Mutating a minibinder against an allophanate hydrolase C-terminal domain-containing protein

The target is an allophanate hydrolase C-terminal domain-containing protein from Frankiaceae.

Target sequence: MTDPPRPARPSPAASPEPAVPLLVVGAHMAGFPAHGRISRHGAVPLGRVRTAPGYRLHDLGGDPARPGLVRDPAVTTSATGELWRLPRPAIAELLLETVPPLGFGWVDLADGRRVLGYLCEAAATAGRPLVPDGDWRRRLP

Starting binder: SAEELRALLEYLLRAPEERYAQERAEHRRRGGRGGSGEEEAERIREKFAYLMRIVLRLLREFAASQQ

The two are predicted to dock like this:
């Protein structure tokens, strides 16, 4: 597994911390209510990405509504999300903030990379509608 | 790289254990006796059991990918 070189930051003199790409598919994306949970750690956008086939994205409902991403080898669908680069301590803080049915998992991207991302327990998707085109942004006007 | 991923996973193993110890100690300082105290202690255990399951699954899948 290889990553492209990370683009230079505006302040390259900052302490070099190990940095981790994180796939987000819902509330942590830019412009969504929980994006501040990653931006407060200086998250660097790496761009819009798609998962490999074999993922389904569901609307779990709630207030505010949130999606759940499930790996399912029986489907051919994929999901769209955003890849953000964060320092290792930030990843640990995000883990500590995690509640069921969400959690971290390894996600295969369409380009062959495997990255850390948010996954959902499959049981939580029972009876929940699929998100159009696997893209949570399709819910915004 | 595999070395970077291994270092990340080792880091993630320690964070829940450290936070669990902190939350348990604080619960004891607040005098966690009685029914509501035991319910909170169980909630703390369940929270950190969940977090540890996440990390252990990441480790298992990482190890499988190295074989």
């Amino acid at each position: 597994m290889t990553d492209p070189p990370r683009p230079a930051r505006p302040s390259p003199a900052a302490s070099p911390e190990p940095a981790v790409p994180l796939l987000v598919v819902g509330a942590h994306m830019a412009g969504f209510p929980a994006h501040g949970r990653i931006s407060r750690h200086g998250a660097v956008p790496l761009g819009r990405v798609r998962t490999a086939p074999g993922y389904r994205l569901h609307d779990l409902g709630g207030d505010p509504a949130r999606p759940g991403l499930v790996r399912d080898p029986a489907v051919t669908t994929s999901a769209t999300g955003e890849l953000w680069r964060l320092p290792r301590p930030a990843i640990a803080e995000l883990l500590l903030e995690t509640v069921p049915p969400l959690g971290f998992g390894w996600v295969d991207l369409a380009d062959g990379r495997r990255v850390l991302g948010y996954l959902c327990e499959a049981a939580a998707t029972a009876g929940r509608p699929l998100v159009p085109d696997g893209d949570w942004r399709r819910r915004l006007p | 790289s595999a070395e970077e991923l291994r270092a990340l996973l080792e880091y993630l193993l320690r964070a829940p254990e450290e936070r669990y110890a902190q939350e348990r100690a604080e619960h004891r300082r607040r005098g966690g006796r009685g029914g509501s105290g035991e319910e909170e202690a169980e909630r703390i255990r369940e929270k950190f059991a969940y977090l540890m399951r996440i990390v252990l699954r990441l480790l298992r899948e990482f190890a499988a990918s190295q074989q």

All structures and binding changes here come from computational prediction, and none has been measured at the bench.

Step 1. The starting binder, our first baseline, takes K47E and S65Y in helix 2, where K47 grazes target L96 and S65 grazes target R114. With these mutations introduced, predicted affinity falls sharply. The variant cannot be placed reliably on the target, and such faint original contacts do not explain why. Neither mutation is kept.

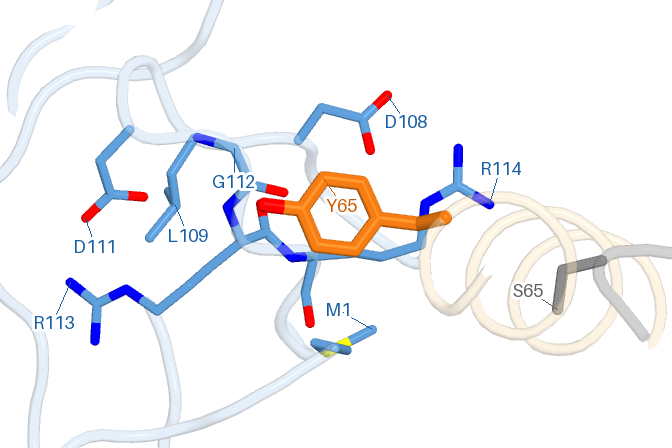
S65Y is overlaid on the baseline pose near target D111, R113 and R114, with the old side chain gray, the new one orange and target residues blue. Dashes in these pictures mark polar contacts in a single prediction; only those that persist from model to model count as bonds in the text.

Step 2. L12T changes a helix 1 leucine lying against target I91, A92 and L95, and I54M changes a helix 2 isoleucine lying against target L95, G103 and F104. Compared with the baseline, the variant is predicted to bind far more weakly. M54 retains the same partners, but T12 holds only target L95. The shorter, more polar threonine probably covers this hydrophobic patch poorly, though the methionine may share the blame. The baseline stands.

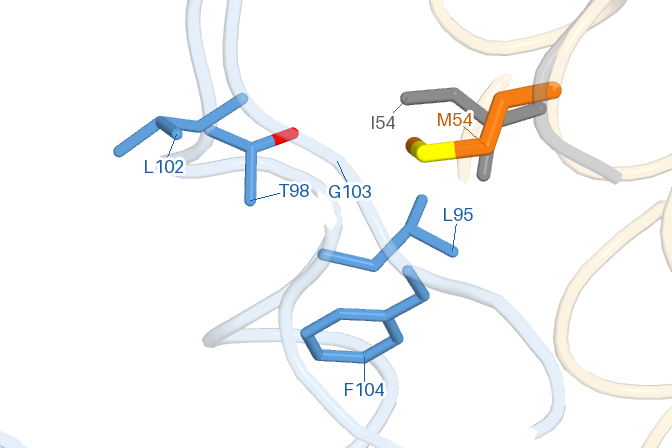
I54M is shown with target L95, G103 and F104.

Step 3. L58W enlarges a helix 2 leucine that rests on target strand residues F104, G105, W106 and L116 and makes a backbone hydrogen bond with W106. The prediction is strongly unfavorable. No dependable binding mode remains, which suggests that a site fitting leucine has no room for an indole ring. L58 stays.

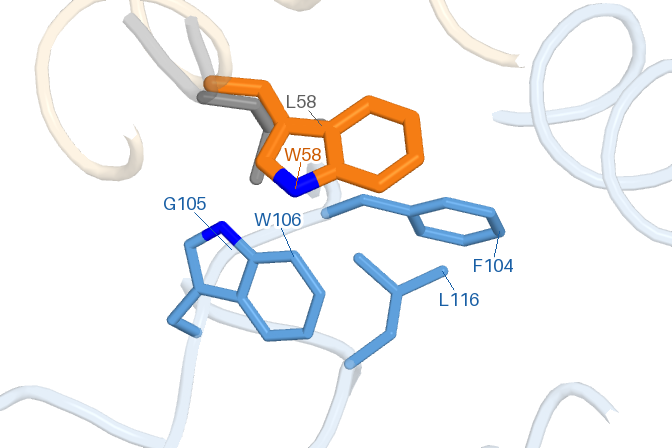
L58W is shown with target F104, G105, W106 and L116.

Step 4. R57K and E61F both lie in helix 2, where R57 has no persistent partner on the target and E61 just brushes target W106. In the model, the pair appears to leave the binder much worse at binding. Neither new side chain settles on the target, the binder shifts, and its L12 and V55 both lose target L95. The damage seems indirect and cannot be assigned to either mutation, and both are dropped.

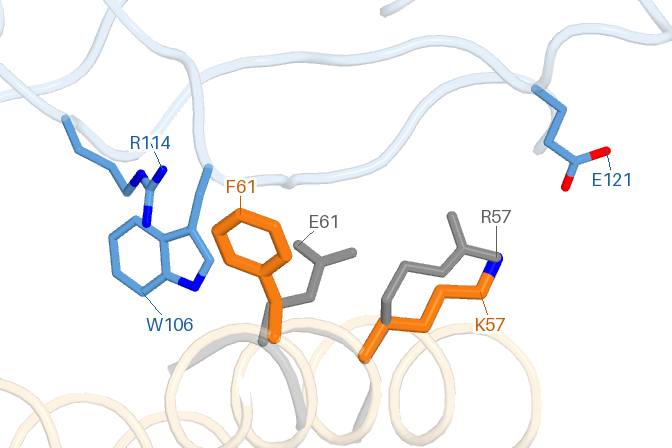
E61F and R57K are shown with target W106, R114 and E121.

Step 5. V55W replaces a small helix 2 side chain that touches target L95. Checked in silico, it looks like a downgrade, though a milder one than those before. W55 finds no lasting contact, while binder P16 picks up target L96. The tryptophan is probably too large to sit where the valine does, so V55 stays.

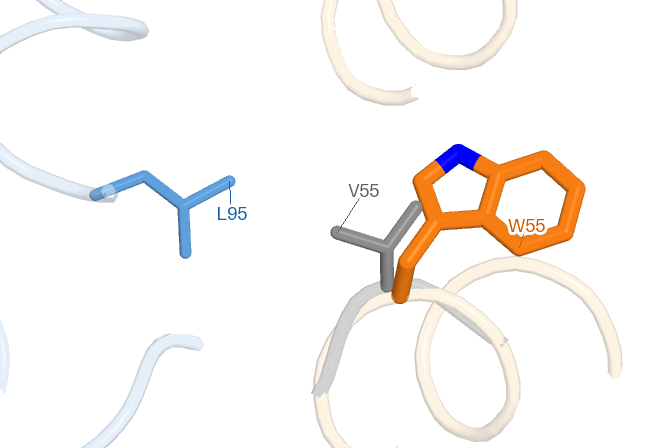
V55W is shown beside target L95.

Step 6. L5E and L12Y alter helix 1, where L5 leans on target W106 and L12 covers target I91, A92 and L95. With both in place, computed affinity drops steeply, and the binder's position becomes uncertain. A tyrosine may crowd the target helix at position 12, but its effect cannot be separated from that of the glutamate. The baseline is unchanged.

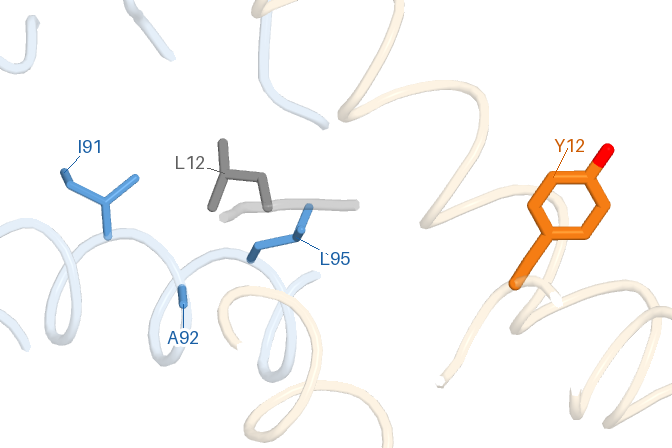
L12Y is overlaid on the baseline pose with target I91, A92 and L95.

Step 7. L8V shortens a helix 1 residue touching target V20 and R88, while I54W enlarges the residue over target L95, G103 and F104. Against the baseline, this variant is expected to bind much more weakly. It has no well-defined pose. Position 54 lies against a glycine, close to the target backbone, so tryptophan may pry the surfaces apart, and valine may also fall short at position 8. Both are discarded.

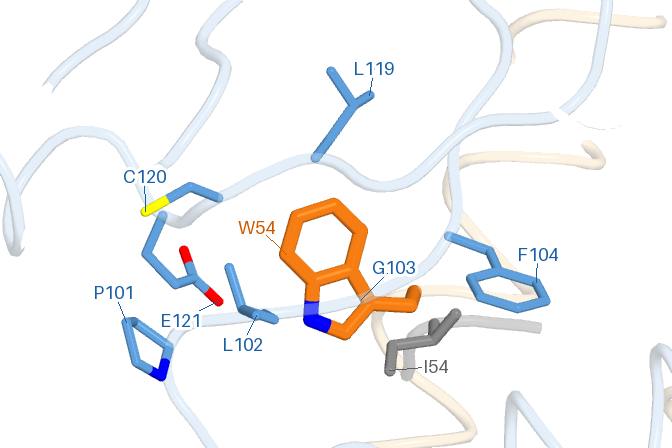
I54W is shown with target L102, G103, F104 and E121.

Step 8. R19N replaces a helix 1 arginine that forms a salt bridge with target E93 and lies along target L96, and I54L rearranges the side chain over target L95, G103 and F104. The pair is computed to be very unfavorable. With no trustworthy complex to inspect, the cause could be the asparagine, the altered branching at position 54, or both. Neither goes forward.

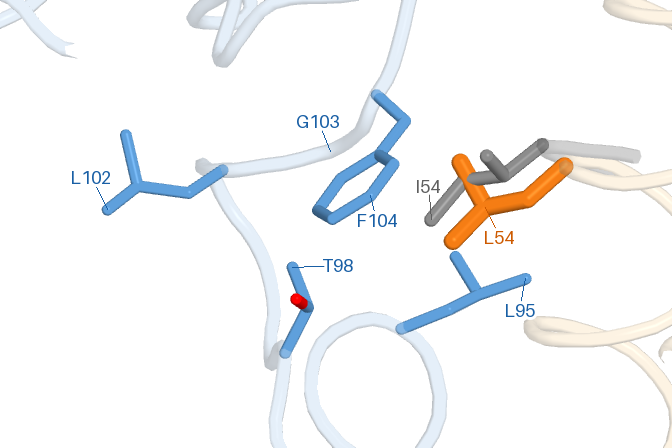
I54L is shown with target L95, G103 and F104.

Step 9. L12I, on its own, swaps the leucine on target I91, A92 and L95 for its isomer. In the model, this leaves a far poorer binder. I12 only skims target I91 and L95 and no longer reaches A92. Size and hydrophobicity are essentially unchanged, so shape is the likely reason: leucine branches farther from the backbone and appears to put its bulk where this patch needs it. L12 stays.

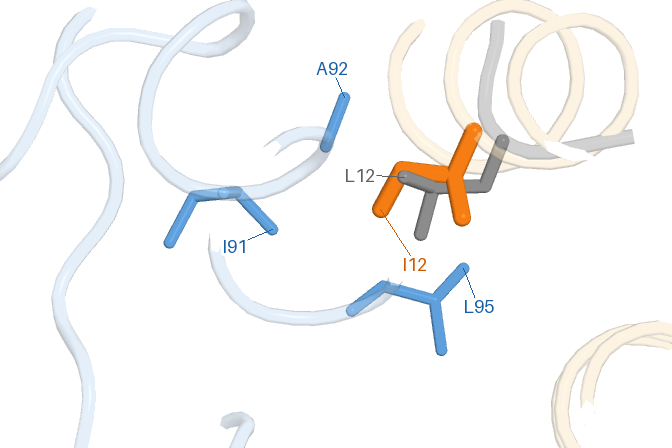
L12I is shown with target I91, A92 and L95.

Step 10. L12T again replaces the leucine on target I91, A92 and L95, now with F48W at a helix 2 position in glancing contact with target L96. Computationally, this looks like a major downgrade. W48 does settle against L96, but T12 keeps only L95, binder V55 loses L95, and binder P16 moves from L95 to L96. Extra contact with target L96 apparently cannot make up for a looser hold around its neighbor. The pair is set aside.

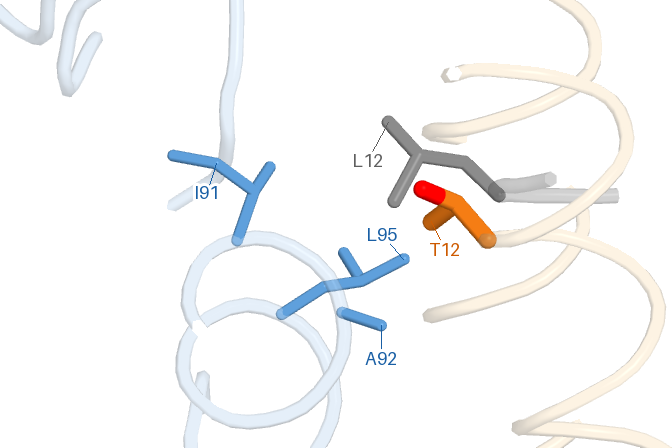
L12T is shown with target I91, A92 and L95.

Step 11. Y50D removes a helix 2 tyrosine that lies on target loop residues V99 and P100 and hydrogen-bonds to the backbone of target L102. With aspartate there, predicted affinity plunges, and no convincing pose emerges. A short carboxylate probably replaces neither the ring's broad nonpolar face nor the hydroxyl's long reach. Y50 is retained.

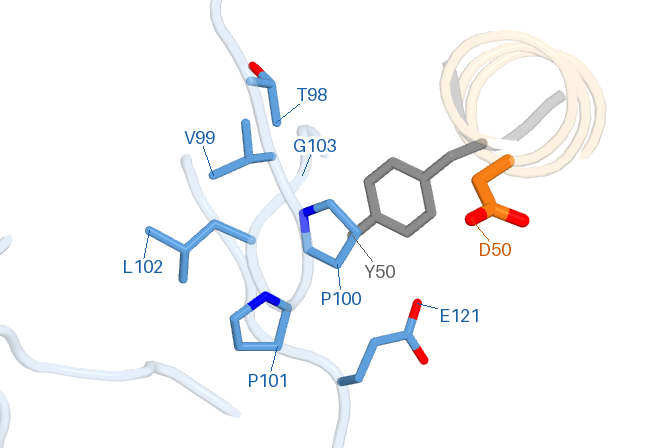
Y50D is overlaid on the baseline pose with target V99, P100 and L102.

Step 12. L58E changes the leucine on target F104, G105, W106 and L116, and F62H changes a residue one turn along that grazes target W106. Relative to the baseline, modelled binding is far weaker. The binder has no reliable placement. Burying a charge among nonpolar strand residues is the likeliest cost, although the histidine may contribute. Both are rejected.

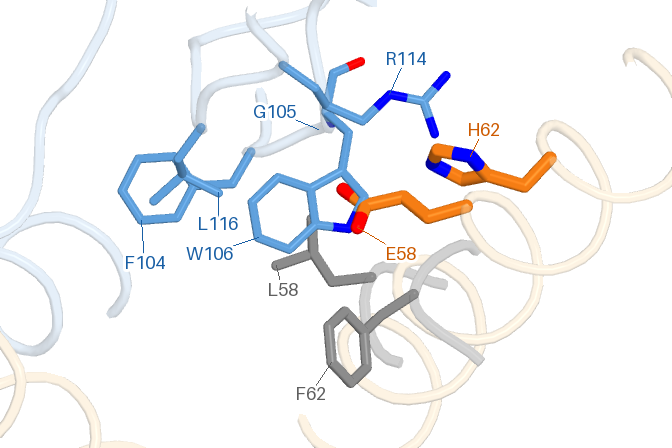
L58E and F62H are overlaid on the baseline pose with target F104, W106, R114 and L116.

Step 13. L8E replaces the leucine against target V20 and R88, and F62L trims the residue at the edge of target W106. The predicted effect is heavily unfavorable, and the pose is left unresolved. Glutamate could in principle pair with target R88, but it would make a poor neighbor for V20. The share due to F62L is unknown, and the baseline holds.

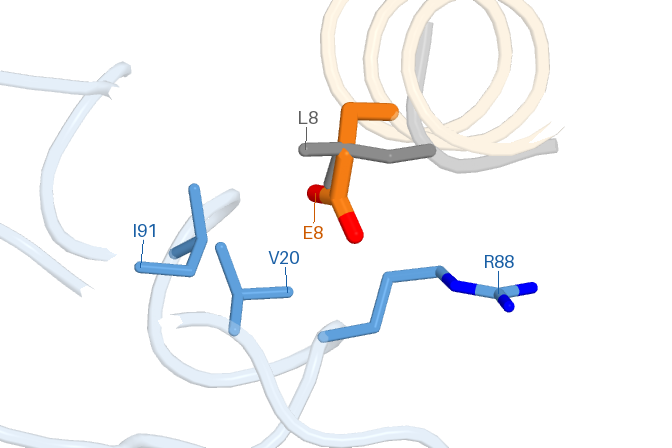
L8E is overlaid on the baseline pose with target V20, R88 and I91.

Step 14. L5D changes the helix 1 leucine on target W106, and L51I changes a helix 2 leucine on target L95 and L96. In the model, the pair appears to leave the binder better at binding. Both new residues keep the same partners, while binder P16 loses target L95, so the contacts do not explain the gain. Isoleucine may fit more snugly, or aspartate may suit the helix's N-terminal end. Both mutations enter the new baseline.

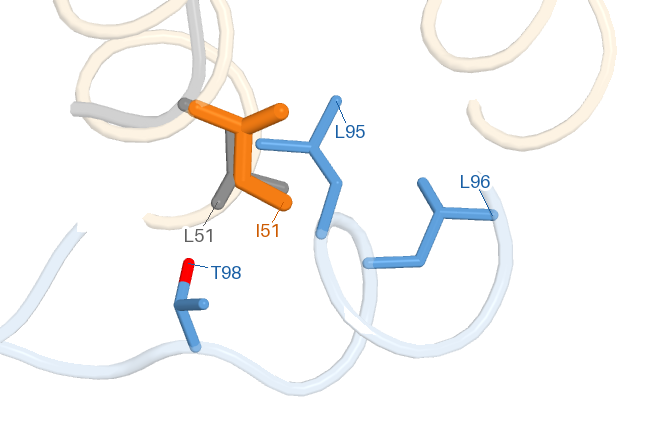
L51I is shown with target L95, L96 and T98.

Step 15. K47Y puts an aromatic ring in place of the lysine that lightly touches target L96. Checked in silico, it looks like a severe downgrade. The variant cannot be positioned with any certainty. Both variants lacking K47 fare badly, so its charge or flexibility may matter in a way its slight contact does not reveal. K47 stays.

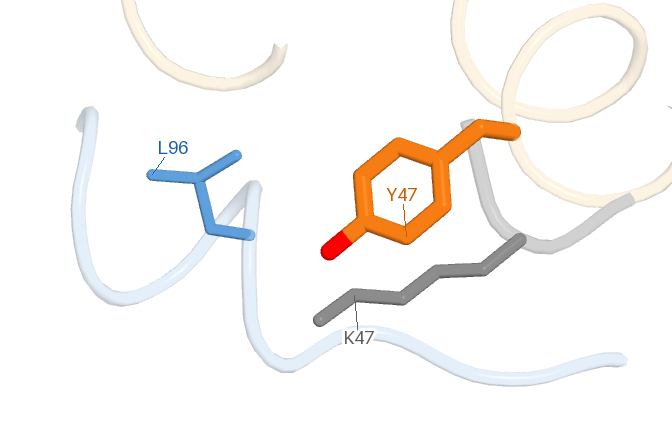
K47Y is overlaid on the baseline pose beside target L96.

Step 16. Y11P replaces a helix 1 tyrosine spanning target R88, P89 and A92, and F62D replaces the phenylalanine bordering target W106. With these introduced, expected affinity falls a long way, and no credible complex forms. Proline removes the ring and probably disturbs the helix, since it cannot donate a backbone hydrogen bond, but the aspartate may hurt too. Neither is adopted.

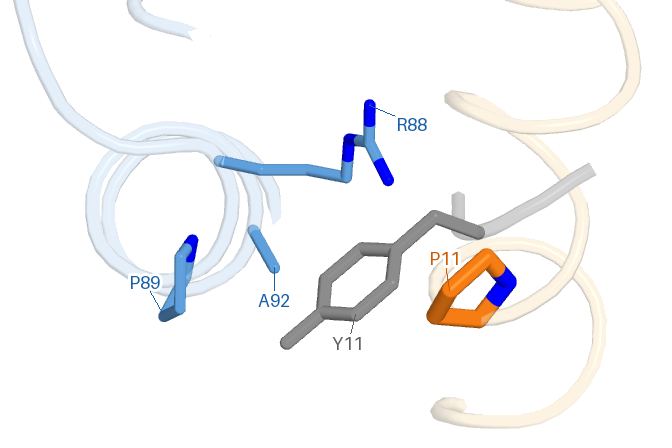
Y11P is overlaid on the baseline pose with target R88, P89 and A92.

Step 17. P16I replaces a helix 1 proline that, in the current baseline, sits against target L96. Set beside that baseline, the variant is predicted to bind more tightly. I16 engages target L95, while binder L8 lets go of target R88 and binder Y11 of target A92. Hydrophobic contact with L95 plausibly outweighs those losses, and removing a proline may also steady the helix. P16I joins the baseline.

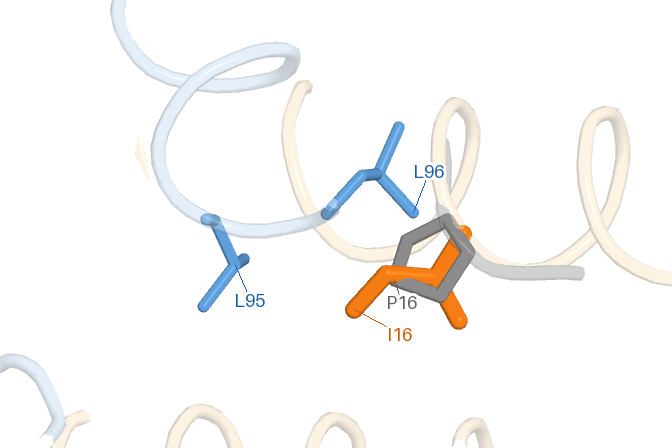
P16I is shown with target L95 and L96.

Step 18. A7I and R19S both fall in helix 1, where A7 scarcely reaches target R88 and R19 pairs with target E93 while lying on L96. Together they have no appreciable predicted effect. I7 now rests on target R88, binder Y11 regains target A92, and S19 keeps L96 without the salt bridge. Either that bridge is worth little or the new contacts offset its loss. The baseline stays as it is.

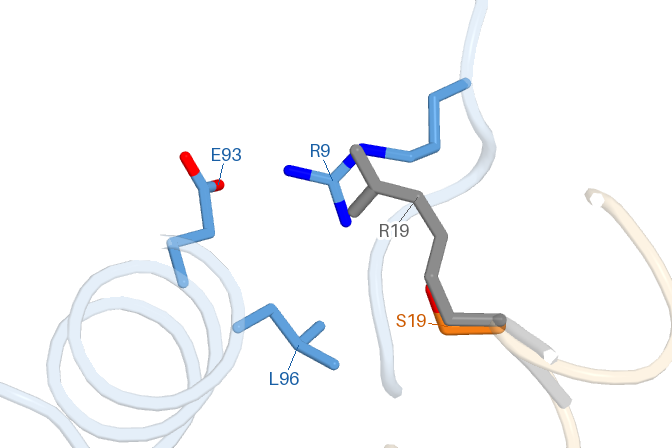
R19S is shown with target R9, E93 and L96.

Step 19. E4D shortens an acidic helix 1 residue in marginal contact with target R88. By computation, it looks like a wash. D4 is just as marginal, and keeping the same charge at the rim of the interface probably changes little. It is not carried forward.

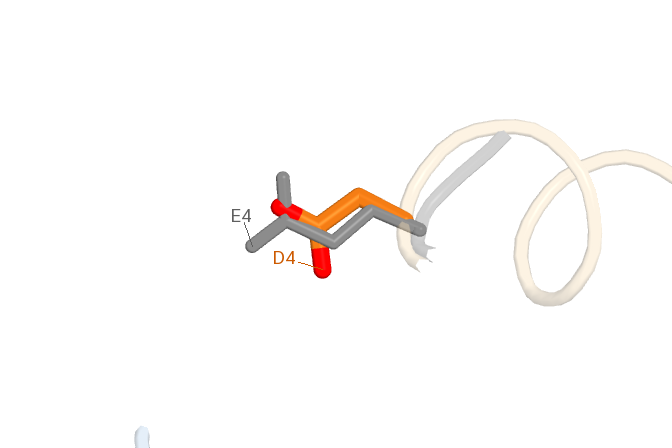
E4D is shown with no target residue near enough to draw.

The best design overall comes from step 17. It carries L5D, P16I and L51I, has a confidently modelled interface, and is predicted to bind better than the starting binder.

Final binder: SAEEDRALLEYLLRAIEERYAQERAEHRRRGGRGGSGEEEAERIREKFAYIMRIVLRLLREFAASQQ

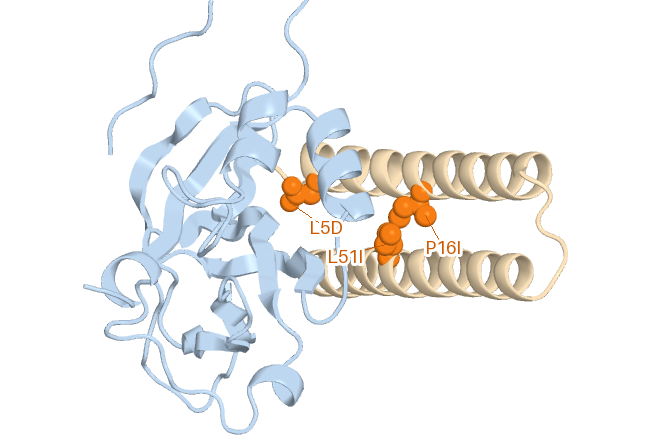
The whole final complex is shown with the target pale blue, the binder pale orange and the side chains that differ from the start as orange spheres.

The predictions favor a binder whose two helices present closely fitted, medium-sized hydrophobic side chains. Target L95 is the hub, surrounded by binder L12, I16, I51 and I54. Position 12 prefers leucine even over isoleucine, and position 16 does better with isoleucine than proline. Isoleucine is also the supported choice at 51 and 54, with the caveat that I51 arrives together with D5 and every change at 54 accompanies another mutation.

On the target's strands, the predictions favor leucine at binder position 58, with binder D5 and L9 against target W106 and binder L8 against target V20. Aromatic rings suit the flanks: binder Y11 lies on target R88 and P89, and binder F48 on target L96. Binder Y50 covers target V99 and P100 and, in the final model, hydrogen-bonds to target E121 and the L102 backbone. The salt bridge from binder R19 to target E93 appears dispensable, at least alongside A7I, and position 4 accepts either acidic residue.

The predictions argue against tryptophan at binder positions 55 and 58, aspartate at 50 and tyrosine at 47. Paired mutations add less certain warnings against acidic residues at 8 and 58, bulk at 12 and 54, and proline at 11. A light contact is also no guarantee that a position is free, since every variant touching binder K47, E61 or F62 is predicted to bind far more weakly.